User: The target is a glutaredoxin from Gammaproteobacteria: MITEPMTMANEETLILYLRNGCGYCHYVQDAIRKLGLTVEERNIWEDPAFEEELMSVTGRRVVPVLRAIDNEGASRWIPESRDIIEYLVSHHSAD
The starting nanobody is: EVQLVESGGGLVQPGGSLRLSCAASGRTSSIDSMGWFRQAPGKGRELVASIKIRSGSTYYPDSVEGRFTISRDNAKRMVYLQMNSLRAEDTAVYYCAALIILYRGWIDEYWGQGTQVTVSS

Backbone model:
């Protein structure tokens, strides 16, 4: 009933940086759909602000990149589709 | 994990100066870069200065170039932002941030709680 600590195990806010025509981005999107996750998408070709955000942190305009924001507002930025999928499965799959 | 605590904010008249301080604690030896961001009411968070910890290389956007200076005292685990020739448009909450590069190129981002800077007649 009171499950605040237990139900908060996957309370990260997830943001996926991507672009049109990105095959590796599609692999990540497929994983998100299969896991039933809610992830905000930021398309770096549609909004220059998203590209600048990605560039300011990672130093590259390469996608996909996952940004996971914890309850305290701290972010983890994860490049590479394989690593992103592993992270999502490990931290955000139903057990 | 890294904890960041800002100080030095306050009320200042146009043309004045303030010096912000950011105290870092925890696993500070792994920090790659630190920076200052600001957020005015109703606006997004904007980078105003950053420094690469090892090289000392700095960056400033055009809006503050020549007026703001970022520096670090490694022995005290401090980062500073000297703000000169302040303008009303500099009014914002100022946040200290740190980037830690991890194994496999993952990046952890840490933020302080913010300190208010108000430039007003």
């Amino acid at each position: 009933m009171i499950t605040e600590p237990m139900t908060m195990a996957n309370e990260e806010t997830l943001i996926l940086y991507l672009r049109n025509g990105c095959g590796y981005c599609h692999y990540v999107q497929d994983a998100i759909r299969k896991l039933g996750l809610t992830v905000e998408e930021r398309n770096i070709w549609e909004d220059p602000a998203f590209e600048e955000e990605l560039m300011s942190v990672t130093g590259r305009r390469v996608v996909p990149v996952l940004r996971a924001i914890d309850n305290e507002g701290a972010s983890r930025w994860i490049p590479e589709s394989r690593d992103i999928i592993e992270y999502l499965v490990s931290h955000h799959s139903a057990d | 994990e890294v904890q960041l605590v800002e100080s030095g904010g306050g009320l200042v008249q146009p043309g004045g100066s303030l010096r912000l301080s950011c105290a870092a604690s925890g696993r500070t030896s792994s920090i790659d870069s630190m920076g200052w961001f600001r957020q005015a009411p109703g606006k997004g968070r904007e980078l105003v200065a950053s420094i690469k910890i090892r090289s000392g290389s700095t960056y400033y956007p055009d809006s503050v170039e020549g007026r703001f200076t970022i520096s670090r005292d490694n022995a005290k685990r401090m980062v500073y932002l000297q703000m000169n020739s302040l303008r009303a448009e500099d009014t914002a909450v100022y946040y200290c941030a740190a980037l830690i590069i991890l194994y496999r190129g993952w990046i952890d981002e840490y933020w302080g709680q913010g300190t208010q800077v108000t430039v007003s007649s």
Where do they meet?

Expert: The nanobody's CDR3 loop lies across target helices and strands. Its Leu99 and Ile107 rest against the target's Val57, and its Trp106 sits among Arg76, Ile78, Asp83 and Tyr87. Binder residues Arg104, Asp108 and Glu109 form salt bridges with the target's Asp83, Arg76 and Arg67, respectively. Numbering runs sequentially along each chain, without an antibody scheme. All structures and binding changes here come from a model's assessment of each variant's interface, not from measurement.

User: What does p.Glu109Tyr do in CDR3?

Expert: The variant is predicted to bind more weakly. Besides pairing with Arg67, Glu109 hydrogen-bonds to the target's Ser75, including backbone to backbone. The variant cannot be placed reliably, but a bulky ring may fit poorly where a slender polar chain sits.

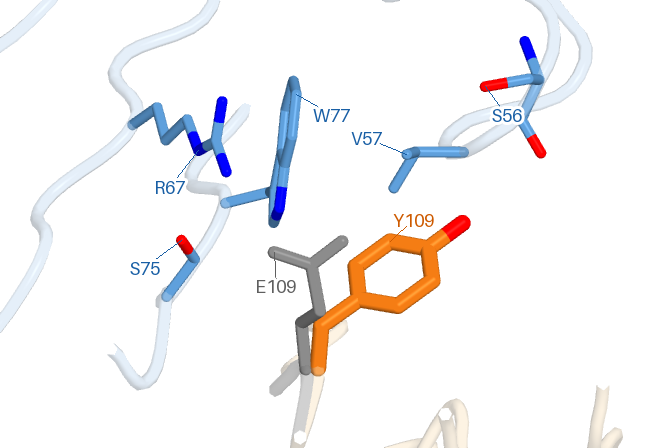
The p.Glu109Tyr variant, overlaid on the earlier pose near Arg67 and Ser75, with the old side chain gray, the new one orange and target residues blue. The close-ups each come from a single predicted structure, whose polar contacts are dashed; some don't hold up in repeat predictions, and the text doesn't count them.

User: And p.Leu99Val with p.Asp108Glu?

Expert: Together they are expected to reduce affinity, and the pose is uncertain. Valine may fall short of the target's Val57, while glutamate keeps the charge that attracts Arg76 but holds it farther out. Either could be responsible.

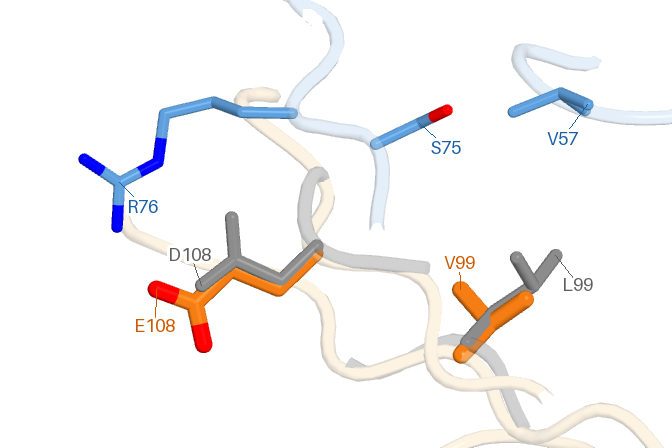
Mutations p.Leu99Val and p.Asp108Glu, overlaid on the earlier pose near target Val57 and Arg76.

User: How about p.Leu102Trp plus p.Ile107Leu, also in CDR3?

Expert: Weaker binding is predicted. Leu102 only grazes the target's Arg76, whereas Ile107 nestles against Val57 and Thr58 and pairs its backbone with Trp77. No dependable pose emerges. Shifting the branch at 107 might spoil that fit, or the large tryptophan might disturb the loop.

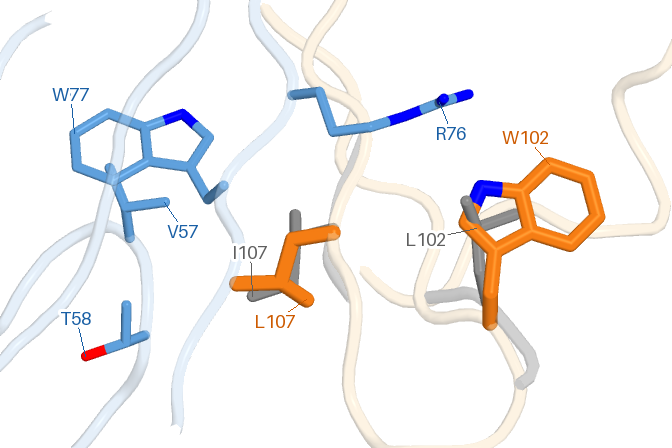
Mutations p.Leu102Trp and p.Ile107Leu with target Val57, Thr58, Arg76 and Trp77.

User: What about p.Gly105Leu with p.Glu109Leu?

Expert: This pair is expected to lower affinity, with no trustworthy placement. Gly105 merely brushes the target's Pro79. Leucine at 109 cannot make side-chain hydrogen bonds, a plausible cost beside Ser75, though the mutations are not separated here.

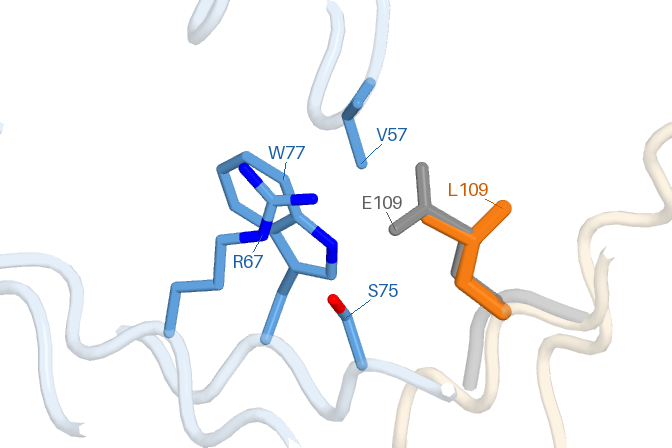
Mutation p.Glu109Leu, overlaid on the earlier pose near target Arg67, Ser75 and Trp77.

User: What happens with p.Asp108Tyr?

Expert: It is predicted to bind more weakly. Tyrosine lacks the negative charge with which Asp108 engages the target's Arg76. Losing that salt bridge is a likely cause, although the new contacts are uncertain.

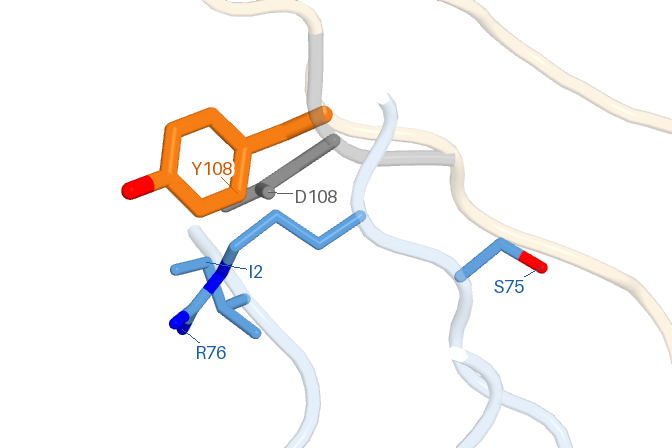
Mutation p.Asp108Tyr beside target Ser75 and Arg76.

User: And p.Gly105Ile?

Expert: Affinity is expected to fall, and the model finds no convincing pose. Isoleucine restricts the backbone more than glycine does, which could matter in this loop, but glycine's faint contact with the target's Pro79 does not explain the result.

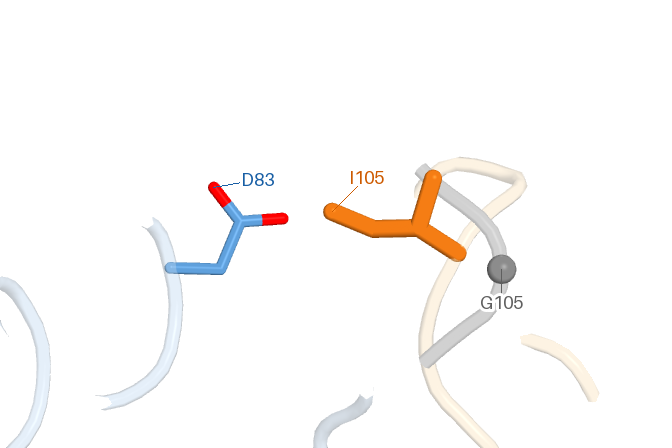
Mutation p.Gly105Ile, overlaid on the earlier pose near target Asp83.

User: What does p.Gly105Arg do alongside p.Ile107Gly?

Expert: The prediction is weaker binding. Glycine at 107 removes the side chain that covers the target's Val57 and Thr58 and may loosen the backbone pairing with Trp77. Arginine adds bulk and charge near Pro79. With the pose unresolved, their effects cannot be told apart.

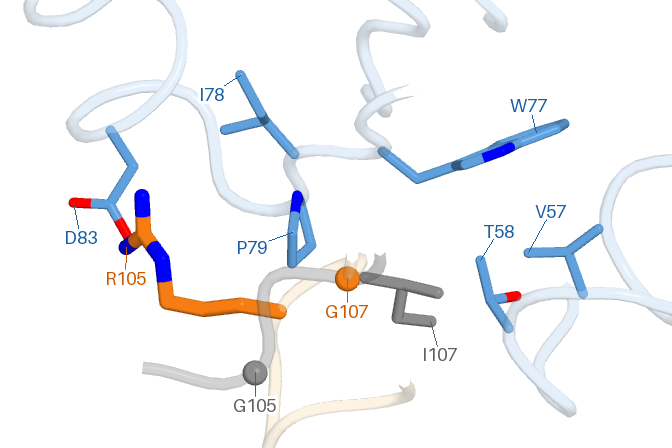
Mutations p.Gly105Arg and p.Ile107Gly, overlaid on the earlier pose near target Val57, Thr58, Trp77 and Pro79.

User: How does p.Leu99Met fare?

Expert: It is expected to reduce affinity. Methionine is still hydrophobic, but longer and more flexible, so it may fit the target's Val57 less snugly than branched leucine. The modelled placement is too doubtful to confirm that.

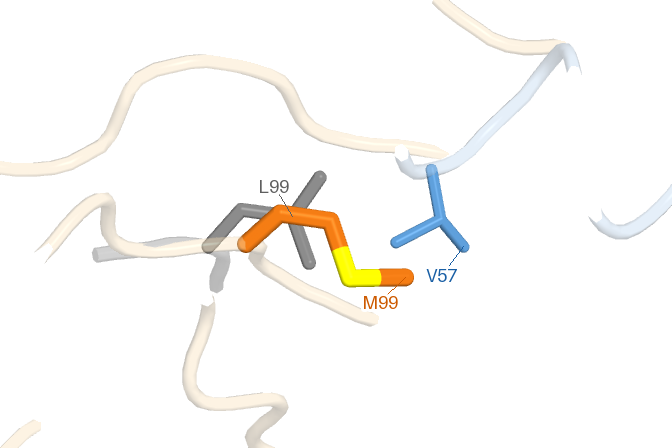
Mutation p.Leu99Met beside target Val57.

User: And p.Leu102Phe with p.Gly105Ala?

Expert: This variant is predicted to bind more weakly, without a reliable pose, so the starting sequence remains the working design. The original residues only skim the target's Arg76 and Pro79, and those contacts offer no clear explanation.

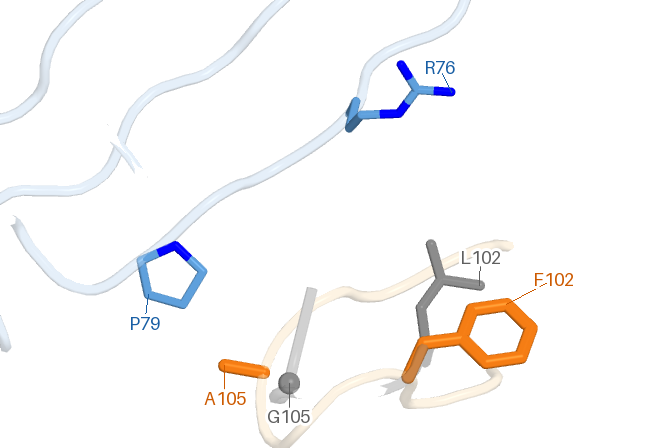
Mutations p.Leu102Phe and p.Gly105Ala with target Arg76 and Pro79.

User: What about p.Ser33Lys, in CDR1?

Expert: It is predicted to bind more tightly and becomes the working design. Ser33 has no lasting contact with the target, while the longer lysine just reaches Ser56 at the end of a helix. That reach may help, though so light a contact is a thin explanation.

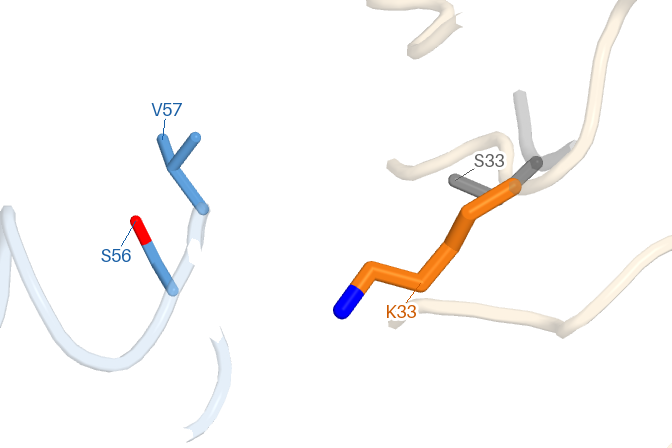
Mutation p.Ser33Lys near target Ser56 and Val57.

User: What does p.Arg104Gln do in CDR3?

Expert: It is expected to reduce affinity sharply. In the working design, Arg104 forms salt bridges with the target's Asp83 and Glu86. Glutamine is shorter and neutral, and the variant has no credible pose, suggesting that this acidic patch needs a positive partner.

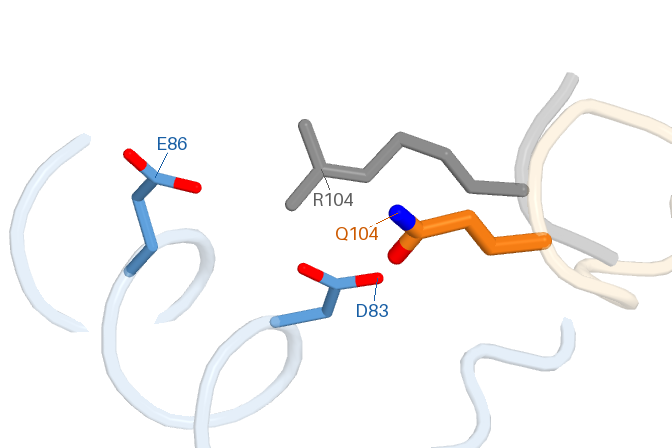
Mutation p.Arg104Gln, overlaid on the earlier pose near target Asp83 and Glu86.

User: And p.Gly105Leu without a second mutation?

Expert: Predicted binding is essentially unchanged, so the working design keeps glycine. Leucine retains the light contacts with the target's Trp77 and Pro79 and also brushes Arg60. There is apparently room for a side chain here, at least with Lys33 present, but little to gain from this one.

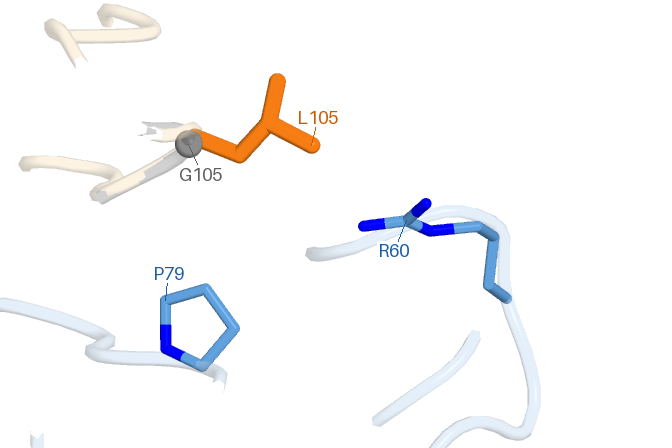
Mutation p.Gly105Leu near target Arg60 and Pro79.

User: What about p.Leu102Val with p.Glu109Gln?

Expert: The pair is expected to enhance affinity, and both mutations join the working design. Val102 gives up a marginal contact with the target's Arg76. Gln109 loses the Arg67 salt bridge but preserves the backbone pairing with Ser75, and it lies against and hydrogen-bonds to Trp77, as Glu109 does in the preceding design. That salt bridge therefore seems dispensable, though neither mutation can be credited alone.

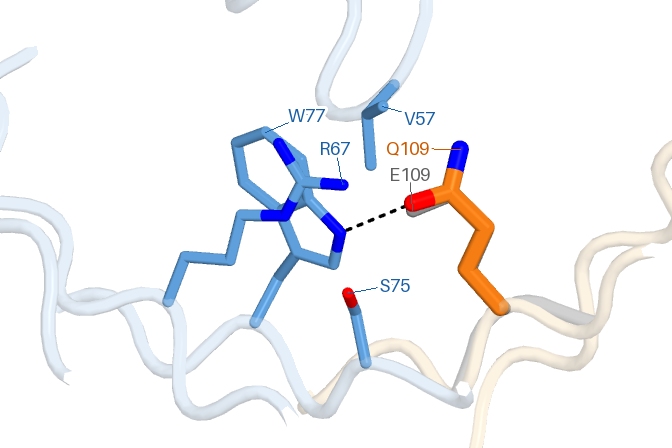
Mutation p.Glu109Gln among target Val57, Arg67, Ser75 and Trp77.

User: How do p.Lys33Ser and p.Ile100Val fare together?

Expert: Tighter binding is predicted, and this becomes the working design. Restoring serine in CDR1 removes a hydrogen bond that Lys33 now makes to the backbone of the target's Ser56. Neither isoleucine nor valine at 100 touches the target consistently. The contacts do not explain the gain; an indirect effect on CDR3's shape is one possibility.

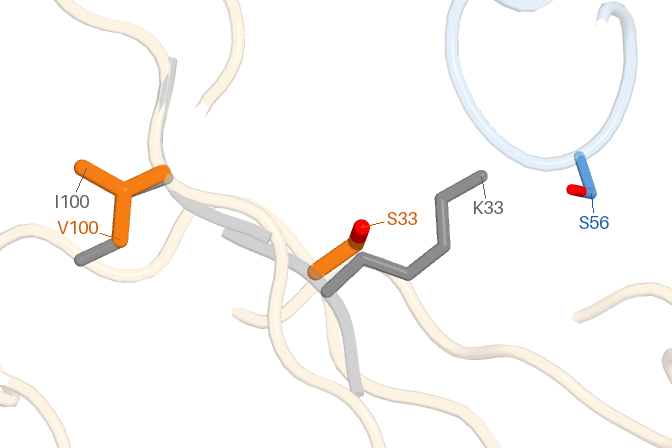
Mutations p.Lys33Ser and p.Ile100Val with target Ser56.

User: And p.Ile107Val with p.Gln109Pro?

Expert: This variant is predicted to bind far more weakly, and its placement is unreliable. Both original residues pair their backbones with the target strand, at Trp77 and Ser75. Proline has no backbone NH to donate and cannot mimic glutamine's side-chain hydrogen bond, while valine offers less surface to Val57 and Thr58. Both may contribute.

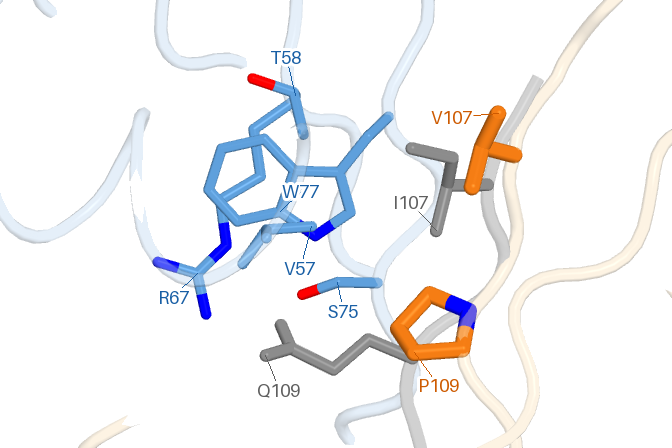
Mutations p.Ile107Val and p.Gln109Pro with target Val57, Thr58, Ser75 and Trp77.

User: What does p.Asp108Leu do?

Expert: A large drop in affinity is expected, so the working design keeps aspartate. Leucine still lies against the target's Arg76 but cannot form the salt bridge, and the binder's Tyr110 loses its contact with Ala74. As with tyrosine at 108, nonpolar bulk seems a poor substitute for charge.

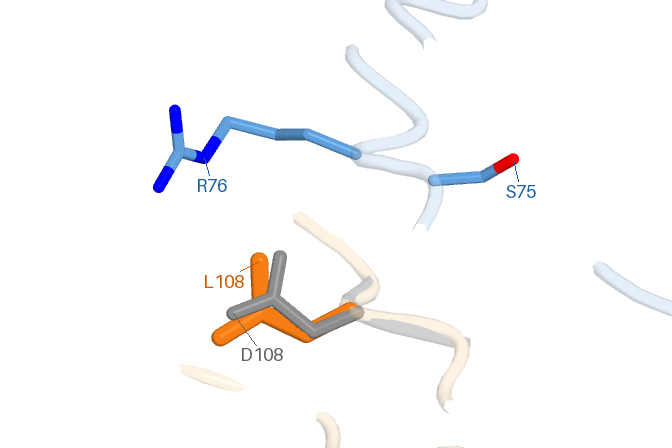
Mutation p.Asp108Leu beside target Ser75 and Arg76.

User: Which design is best overall?

Expert: The one carrying p.Ile100Val, p.Leu102Val and p.Glu109Gln, with serine back at 33: EVQLVESGGGLVQPGGSLRLSCAASGRTSSIDSMGWFRQAPGKGRELVASIKIRSGSTYYPDSVEGRFTISRDNAKRMVYLQMNSLRAEDTAVYYCAALVIVYRGWIDQYWGQGTQVTVSS

It is predicted to bind far more tightly than the start, although confidence in its interface is only moderate.

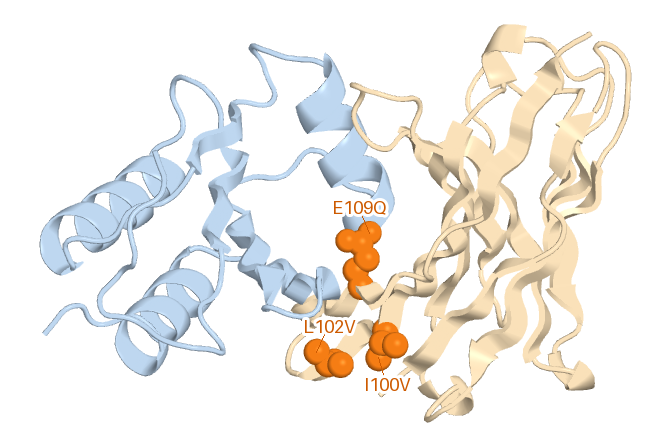
The final complex, with the target pale blue, the binder pale orange and side chains that differ from the start as orange spheres.

User: So what does this target want from a binder?

Expert: The predictions favor a CDR3 that pairs with the target strand at Ser75 and Trp77, flanked by matching charges: arginine at 104 for Asp83 and aspartate at 108 for Arg76. Position 109 suits a slender polar residue such as glutamine, which need not be charged.

They also favor keeping Leu99 and Ile107 against the target's Val57, although Ile107 is only ever changed alongside another residue. Trp106, never varied, rests among Arg76, Ile78, Asp83 and Tyr87 and hydrogen-bonds to Asp83. Around this core, the binder's Tyr110 meets Ala74, and its framework residues Phe37 and Leu47 meet Ser56.

Valines at 100 and 102 accompany the predicted gains without steady target contacts, and nothing tried at 105 improves on glycine. The predictions argue against neutralizing 104 or 108, putting methionine at 99 or tyrosine at 109, and, less cleanly, placing proline where the backbones pair.